A glutamate on one of the target's helices sits at the center of a cluster of binder arginines and tyrosines. The target is an MmcQ/YjbR family DNA-binding protein from Eubacteriales, and the binder is a 91-residue minibinder. All structures here are computed, and every change in binding is a model's prediction, not a measurement.

Target: MNQYPWLDEVLQSKKGCAKDYKAEWGWWRYQVGGKMFAATCQPGPEHKGYDQRELLTLKCEPALAELLRAEYPDIVPGFYTDKRHWISVFLDGAVPDDVLRGLCDRSYALVFGKLTKKLQRAIEAEAT

Starting binder: SADLSPEGREQLYREVGADDEEPDEEQLKPFSPEQRRDFKALYAYYLRYRRERDRLLARSGPGGPPSPEIQAAIARLRAPLEARVRAFLAQ

That glutamate is the target's Glu71. Elsewhere, the binder's opening loop and first helix cover an aromatic patch formed by the target's Trp25, Trp27 and Tyr80. The starting binder is the first running best.

## Position 77

The first mutant changes Leu77 to Glu in helix 4, where the leucine makes no steady target contact. The result is a predicted loss, with no reliable placement of the binder. Contacts do not explain it, though a charge here might disturb the binder's own packing.

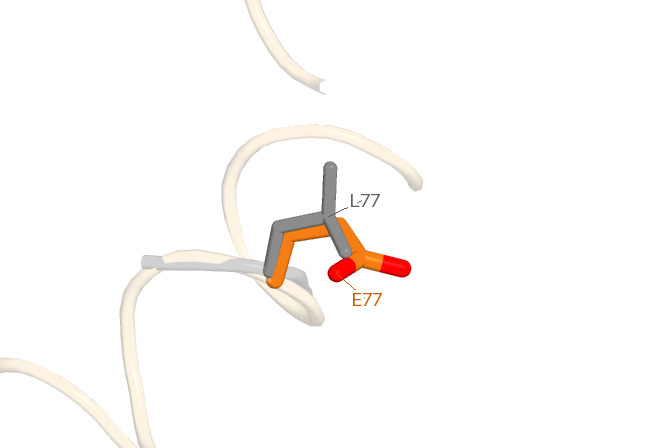
Leu77 to Glu, with no target residue near enough to draw; close-ups show old side chains gray, new ones orange and target residues blue. Only one of the repeated predictions is pictured each time, with dashes for its possible hydrogen bonds; some don't hold up in repeat predictions, and the text doesn't count them.

## Position 2

Ala2 to Tyr enlarges a loop residue resting on the target's Cys41 and Phe79. Predicted binding is about unchanged. The ring lies against the target's Glu24, Trp25 and Gly26 instead, suggesting that this end of the chain can rearrange.

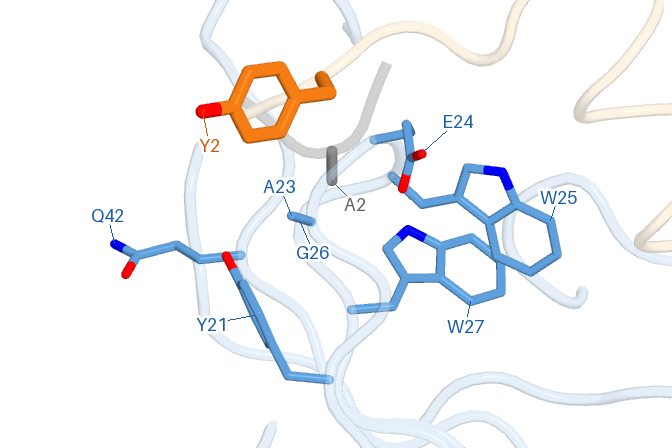
Ala2 to Tyr, near the target's Glu24, Trp25 and Gly26.

## Positions 3 and 86

Asp3 to Met replaces a loop residue that hydrogen-bonds to the target's His47 and Tyr80. Arg86 to Asp, in helix 4, replaces one that lies on the target's Pro96 and Val99 and forms a salt bridge with Asp98. The pair is predicted to be damaging, and the docking becomes uncertain. Facing Asp98 with another acid is a plausible cause, but neither change is tested alone.

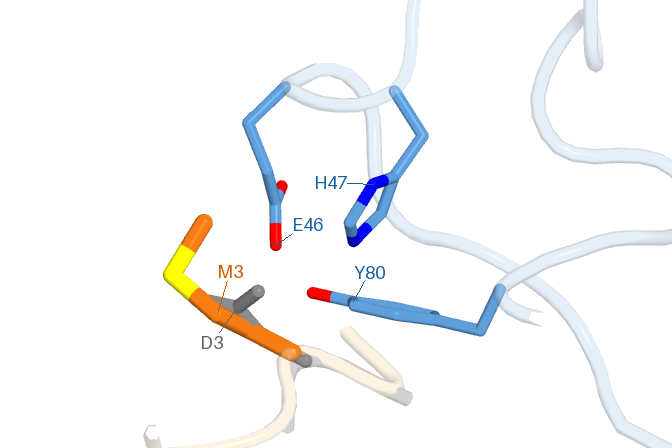
Asp3 to Met, with the target's Glu46, His47 and Tyr80.

## Positions 9, 17, 46 and 86

This mutant combines Arg9 to Met, Gly17 to Asp, Tyr46 to Met and Arg86 to Tyr. On the target, Arg9 rests on Tyr80, Gly17 grazes Lys35, Tyr46 lies against Leu67 and Glu71, and Arg86 pairs with Asp98. A predicted loss is probable, though not certain. No dependable structure emerges to apportion it.

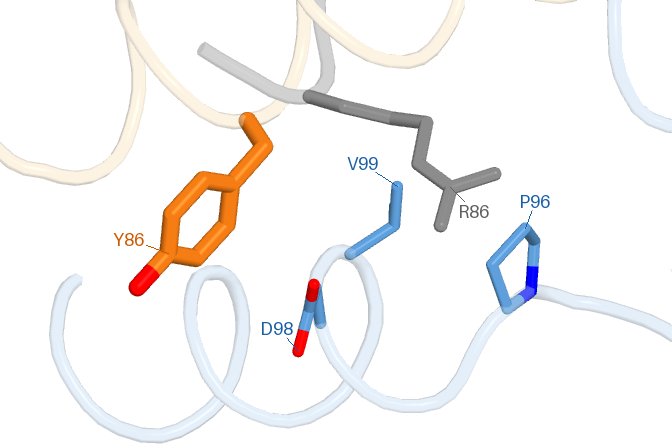
Arg86 to Tyr, with the target's Pro96, Asp98 and Val99.

## Positions 8, 14, 31 and 49

Next come Gly8 to Ala, Arg14 to Gln, Phe31 to Met and Tyr49 to Phe. Gly8 brushes the target's Trp25, Arg14 makes a backbone hydrogen bond with Lys35, Phe31 covers Arg106, Ala109 and Leu110, and Tyr49 hydrogen-bonds to Glu71. The mutant is predicted to bind more weakly, in no well-defined position. Phenylalanine lacks the hydroxyl that reaches Glu71, which is one possible reason.

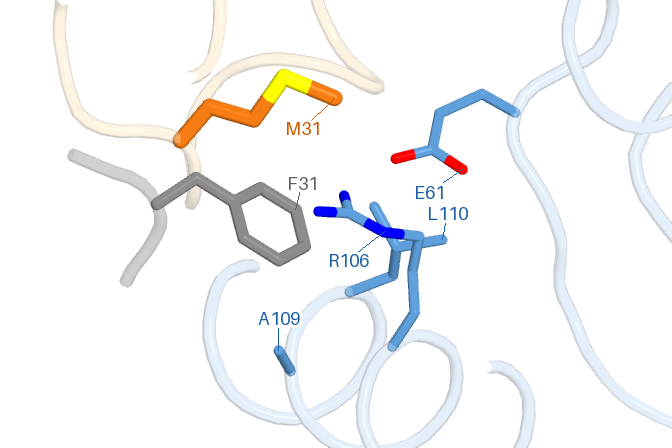
Phe31 to Met, with the target's Arg106, Ala109 and Leu110.

## Positions 4 and 86

Leu4 to Phe alters the loop residue nestled among the target's Trp25, Trp27 and Tyr80, while Arg86 to Gln neutralizes the partner of the target's Asp98. The predicted loss is large, and the model cannot settle on a complex. The ring may crowd the aromatic patch, and glutamine cannot form a salt bridge.

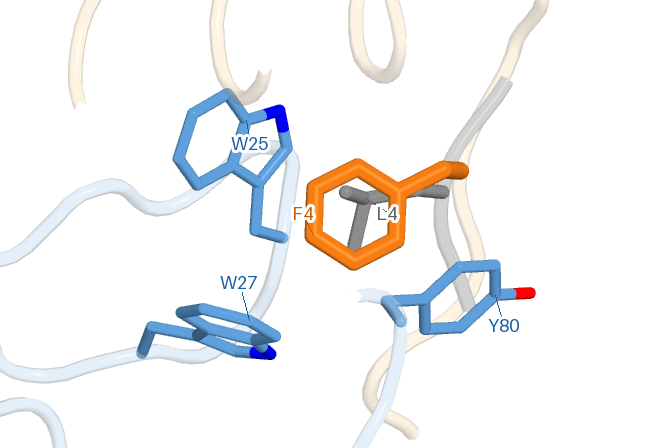
Leu4 to Phe, among the target's Trp25, Trp27 and Tyr80.

## Positions 3, 20, 26 and 30

The changes are Asp3 to Ser and Asp20 to Glu in loops, with Glu26 to Arg and Pro30 to Ala in helix 2. Asp3 sits near the target's like-charged Glu46, Asp20 makes a backbone hydrogen bond with His85, Glu26 pairs with Lys117, and Pro30 lies on Ala109 and Gly113. Together they give a predicted gain and become the running best.

Ser3 hydrogen-bonds to the target's Glu46 and His47, Glu20 keeps the His85 bond, and Arg26 and Ala30 make only glancing contact. The binder's Ala2 adds a backbone hydrogen bond with Trp27. Relief of repulsion at Glu46 is a reasonable explanation, although no mutant isolates it.

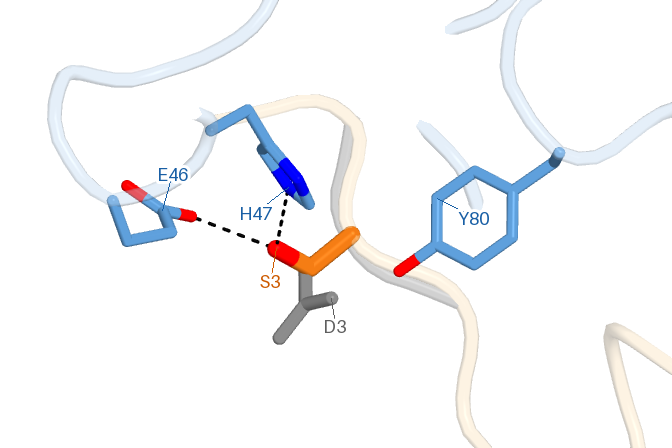
Asp3 to Ser, with the target's Glu46, His47 and Tyr80.

## Position 89

Leu89 to Ile reshapes a helix 4 side chain seated on the target's Val99, Gly102 and Leu103. Weaker binding is predicted. Isoleucine keeps the latter two contacts but loses Val99, so branching nearer the backbone seems to fit this surface less well.

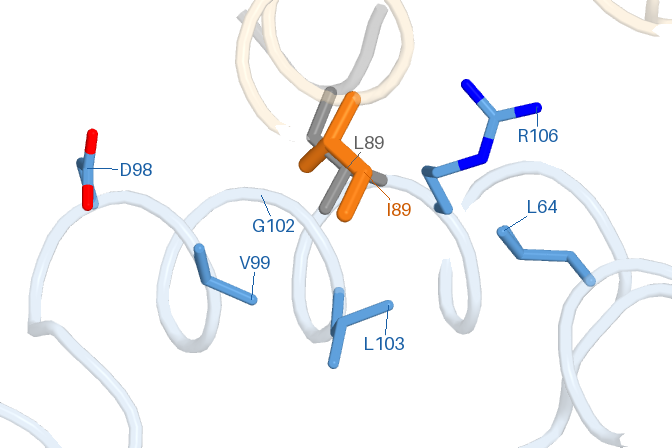
Leu89 to Ile, with the target's Val99, Gly102 and Leu103.

## Positions 2 and 78

Ala2 to Leu, at the target's Cys41 and Phe79, accompanies Arg78 to Tyr in helix 4. Arg78 holds the target's Glu71 by both a salt bridge and a hydrogen bond to its backbone. This mutant is predicted to bind far more weakly.

Tyr78 hardly reaches Glu71, and the binder's Tyr49 lets go of it too. Leu2 shifts to the target's Gly26, Gln42 and Pro43. Since position 2 accepts tyrosine, the disrupted Glu71 cluster is the likelier cause.

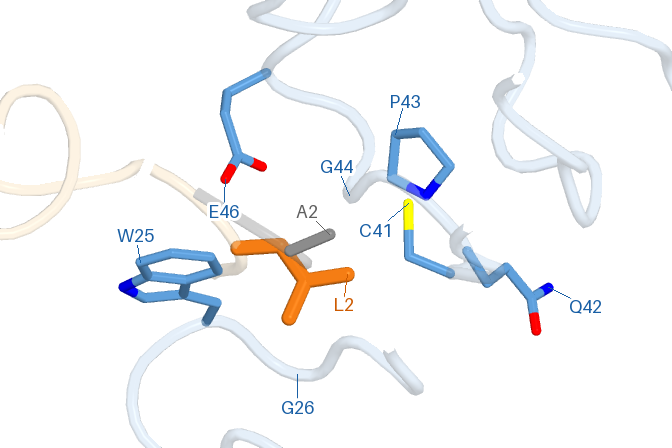
Ala2 to Leu, near the target's Gly26, Gln42 and Pro43.

## Position 39

Phe39 to Leu trims a helix 3 residue lying on the target's Ala63 and Leu64. The change is predicted to be advantageous and joins the running best. Leu39 touches the target's Glu61, while the binder's Tyr43 now packs against Glu66 and its Val85 against Leu67. The smaller side chain may let the helices settle closer.

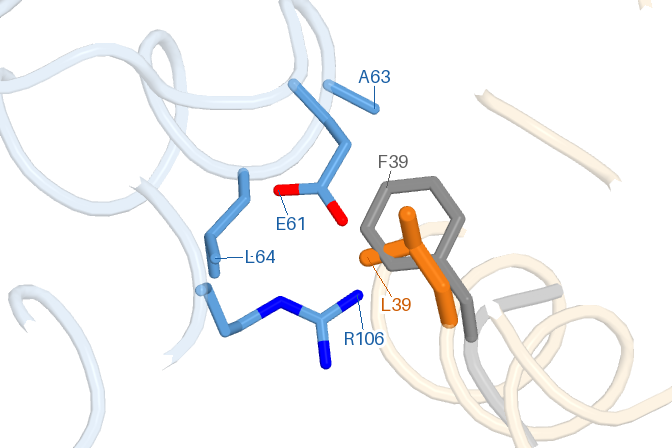
Phe39 to Leu, with the target's Glu61, Ala63 and Leu64.

## Positions 9, 19, 27 and 31

This mutant carries Arg9 to Tyr, Asp19 to Val, Gln27 to Phe and Phe31 to Ala. Arg9 rests on the target's Tyr80, Asp19 grazes Lys114, Gln27 lies against that lysine, and Phe31 covers Arg106, Ala109 and Leu110. The set is predicted to be tolerated, without improving on the running best.

Tyr9 stays on Tyr80, Val19 has no lasting contact, and Ala31 only skims Leu110. Phe27 spreads across the target's Lys59, His85 and Lys114, perhaps making up for the ring removed from position 31.

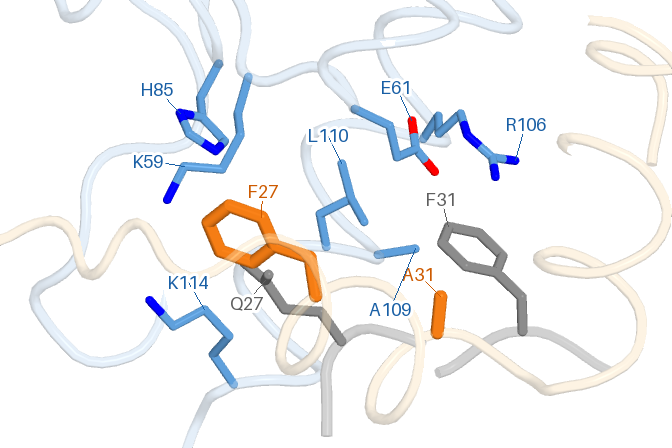
Gln27 to Phe and Phe31 to Ala, with the target's Lys59, His85, Leu110 and Lys114.

## Positions 4, 9, 26 and 85

Leu4 to Ile and Arg9 to Leu both alter residues on the aromatic patch. With them come Arg26 to Ile, at the target's Lys114, and Val85 to Trp, at its Leu67 and Tyr72. A large predicted loss follows, with no trustworthy binding geometry. A poor fit at position 4 or excess bulk at 85 could contribute.

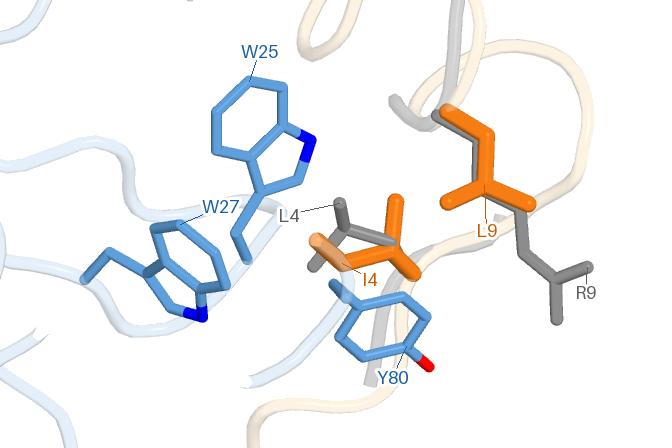
Leu4 to Ile and Arg9 to Leu, with the target's Trp25, Trp27 and Tyr80.

## Positions 9 and 46

Arg9 to Lys, on the target's Tyr80, is paired with Tyr46 to Asp, on its Leu67 and Glu71. The combination is predicted to be damaging. Lys9 keeps its contact, but Asp46 brings a negative charge beside Glu71, and the binder's Tyr49 and Arg53 lose their bonds to that glutamate. Repulsion is the likely explanation.

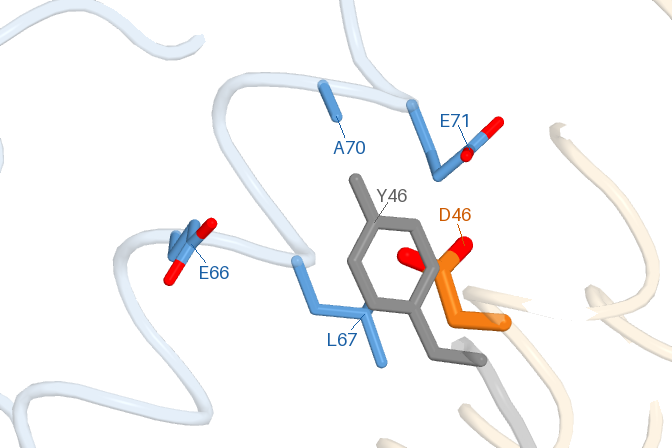
Tyr46 to Asp, with the target's Leu67 and Glu71.

## Positions 1, 2, 8 and 46

Here the changes are Ser1 to Gly, Ala2 to Ser, Gly8 to Ala and Tyr46 to Phe. Ser1 bonds backbone to backbone with the target's Gly44, Ala2 touches Trp27, Cys41 and Phe79, Gly8 brushes Trp25, and Tyr46 covers Leu67 and Glu71. Predicted binding holds level, so the running best stays.

Gly1 keeps the Gly44 bond and adds one to Gln42, while Ser2 and Ala8 touch only lightly. Phe46 lies on the target's Glu66, Leu67 and Ala70, suggesting that the hydroxyl is dispensable here.

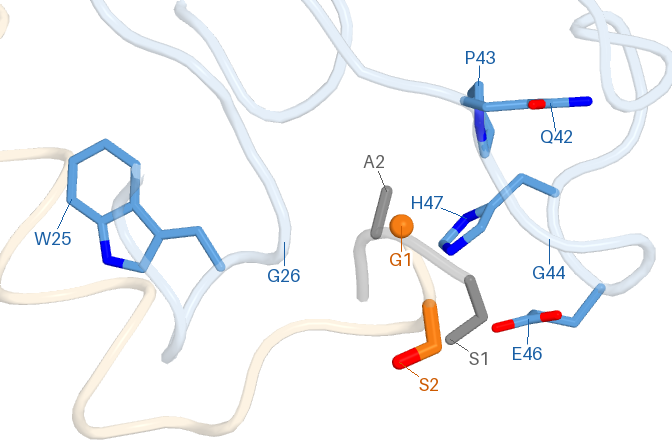
Ser1 to Gly and Ala2 to Ser, with the target's Gln42, Gly44, Glu46 and His47.

## Positions 23 and 82

Pro23 to Asp changes a loop residue with no steady target contact, and Glu82 to Leu changes a helix 4 residue just reaching the target's Tyr72 and Pro96. The mutant is predicted to bind more tightly and becomes the running best.

Asp23 still has no steady partner, whereas Leu82 packs against Tyr72. The binder's Leu39 also gains the target's Leu64, and its Tyr46 gains Ala70. A nonpolar side chain probably suits the Tyr72 ring better than an acid, though Asp23 may help indirectly.

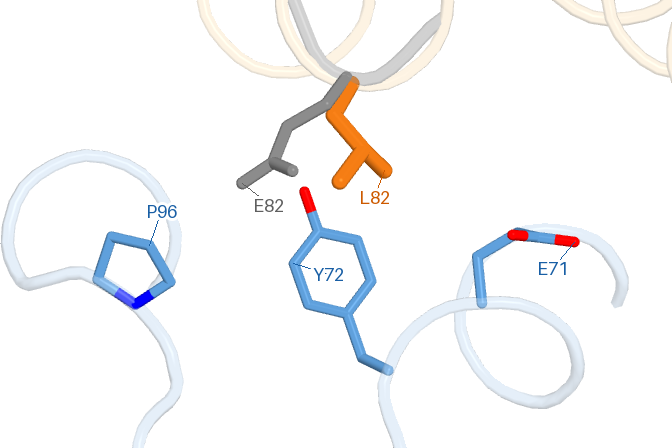
Glu82 to Leu, with the target's Glu71, Tyr72 and Pro96.

## Positions 1, 2, 3 and 26

Ser1 to Gly, Ala2 to Gly and Ser3 to Asn rework the loop touching the target's Trp27, Gly44, Glu46 and His47, and Arg26 to Thr replaces a residue skimming its Gly113. There is no clear predicted change, and none is kept. Gly1 retains Gly44, Gly2 bonds to the Trp25 backbone, and Thr26 meets Leu110. Asn3 hydrogen-bonds to Glu46, His47 and Tyr80, so another neutral polar residue appears to serve.

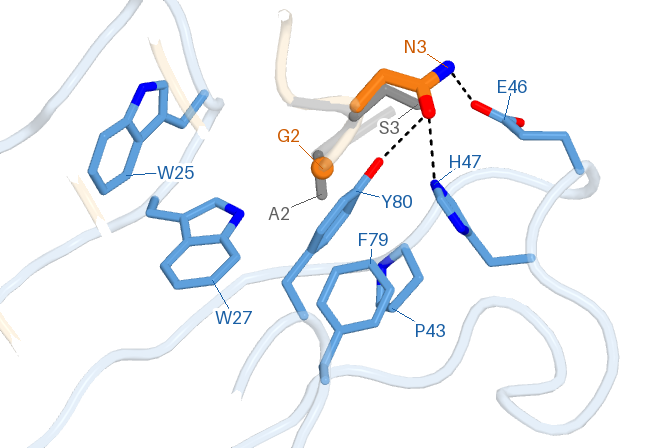
Ala2 to Gly and Ser3 to Asn, with the target's Trp25, Glu46, His47 and Tyr80.

## Positions 14 and 89

Arg14 to Ser, at the backbone hydrogen bond with the target's Lys35, comes with Leu89 to Glu, on its Val99, Gly102, Leu103 and Arg106. The pair is predicted to be severely damaging, leaving the binder's placement unresolved. Burying a charge where even isoleucine fares poorly is the likelier cause.

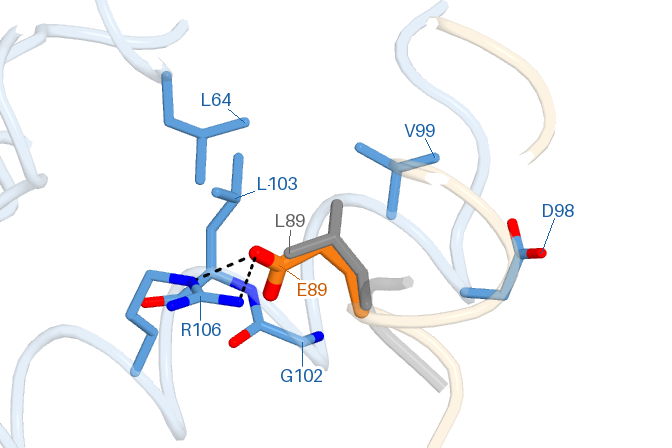
Leu89 to Glu, with the target's Val99, Gly102, Leu103 and Arg106.

## Position 13

Tyr13 to Lys changes a helix 1 residue with no steady target contact. It is predicted to be tolerated, and the running best stands. Lysine finds no partner either, consistent with a position outside the interface.

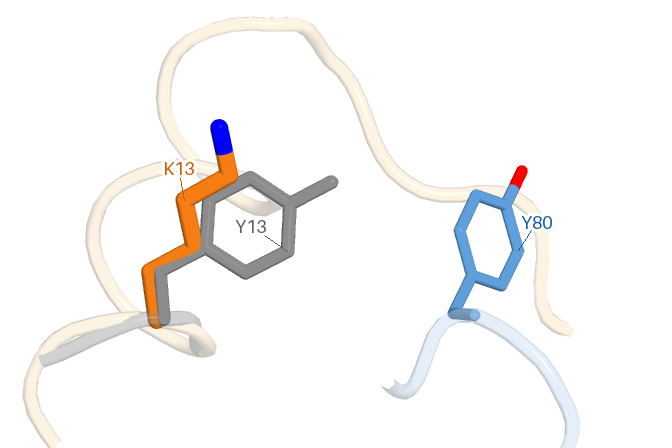
Tyr13 to Lys, with the target's Tyr80.

## What the target wants

The best design carries Asp3 to Ser, Asp20 to Glu, Pro23 to Asp, Glu26 to Arg, Pro30 to Ala, Phe39 to Leu and Glu82 to Leu. It is predicted to bind far more tightly than the start, with a confidently modelled interface.

Final binder: SASLSPEGREQLYREVGADEEEDDERQLKAFSPEQRRDLKALYAYYLRYRRERDRLLARSGPGGPPSPEIQAAIARLRAPLLARVRAFLAQ

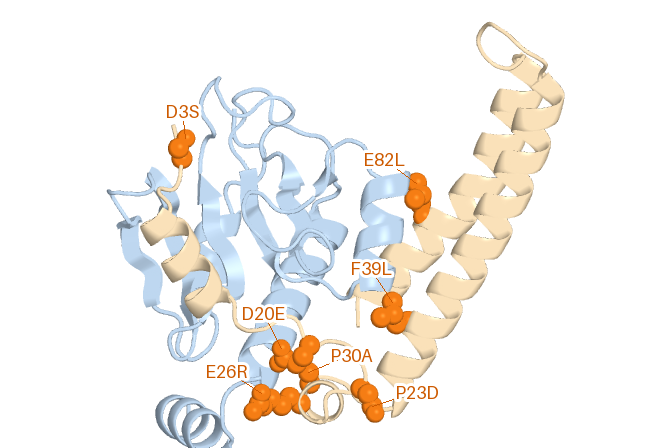
The final complex, with the target pale blue, the binder pale orange and side chains that differ from the start as orange spheres.

The predictions favor surrounding the target's Glu71 with the binder's Tyr49, Arg53 and Arg78, and keeping an aromatic ring at 46. They favor leucine at binder positions 39, 82 and 89, against the target's Leu64, Tyr72 and Val99 respectively, and a neutral polar residue at 3, beside its Glu46.

The binder's Leu4 on the aromatic patch and Arg86 opposite the target's Asp98 also look worth keeping, though both are only replaced alongside other changes. Binder positions 1, 2 and 13 appear permissive. The predictions argue against acids at binder positions 46, 77, 86 and 89, and against isoleucine at 89.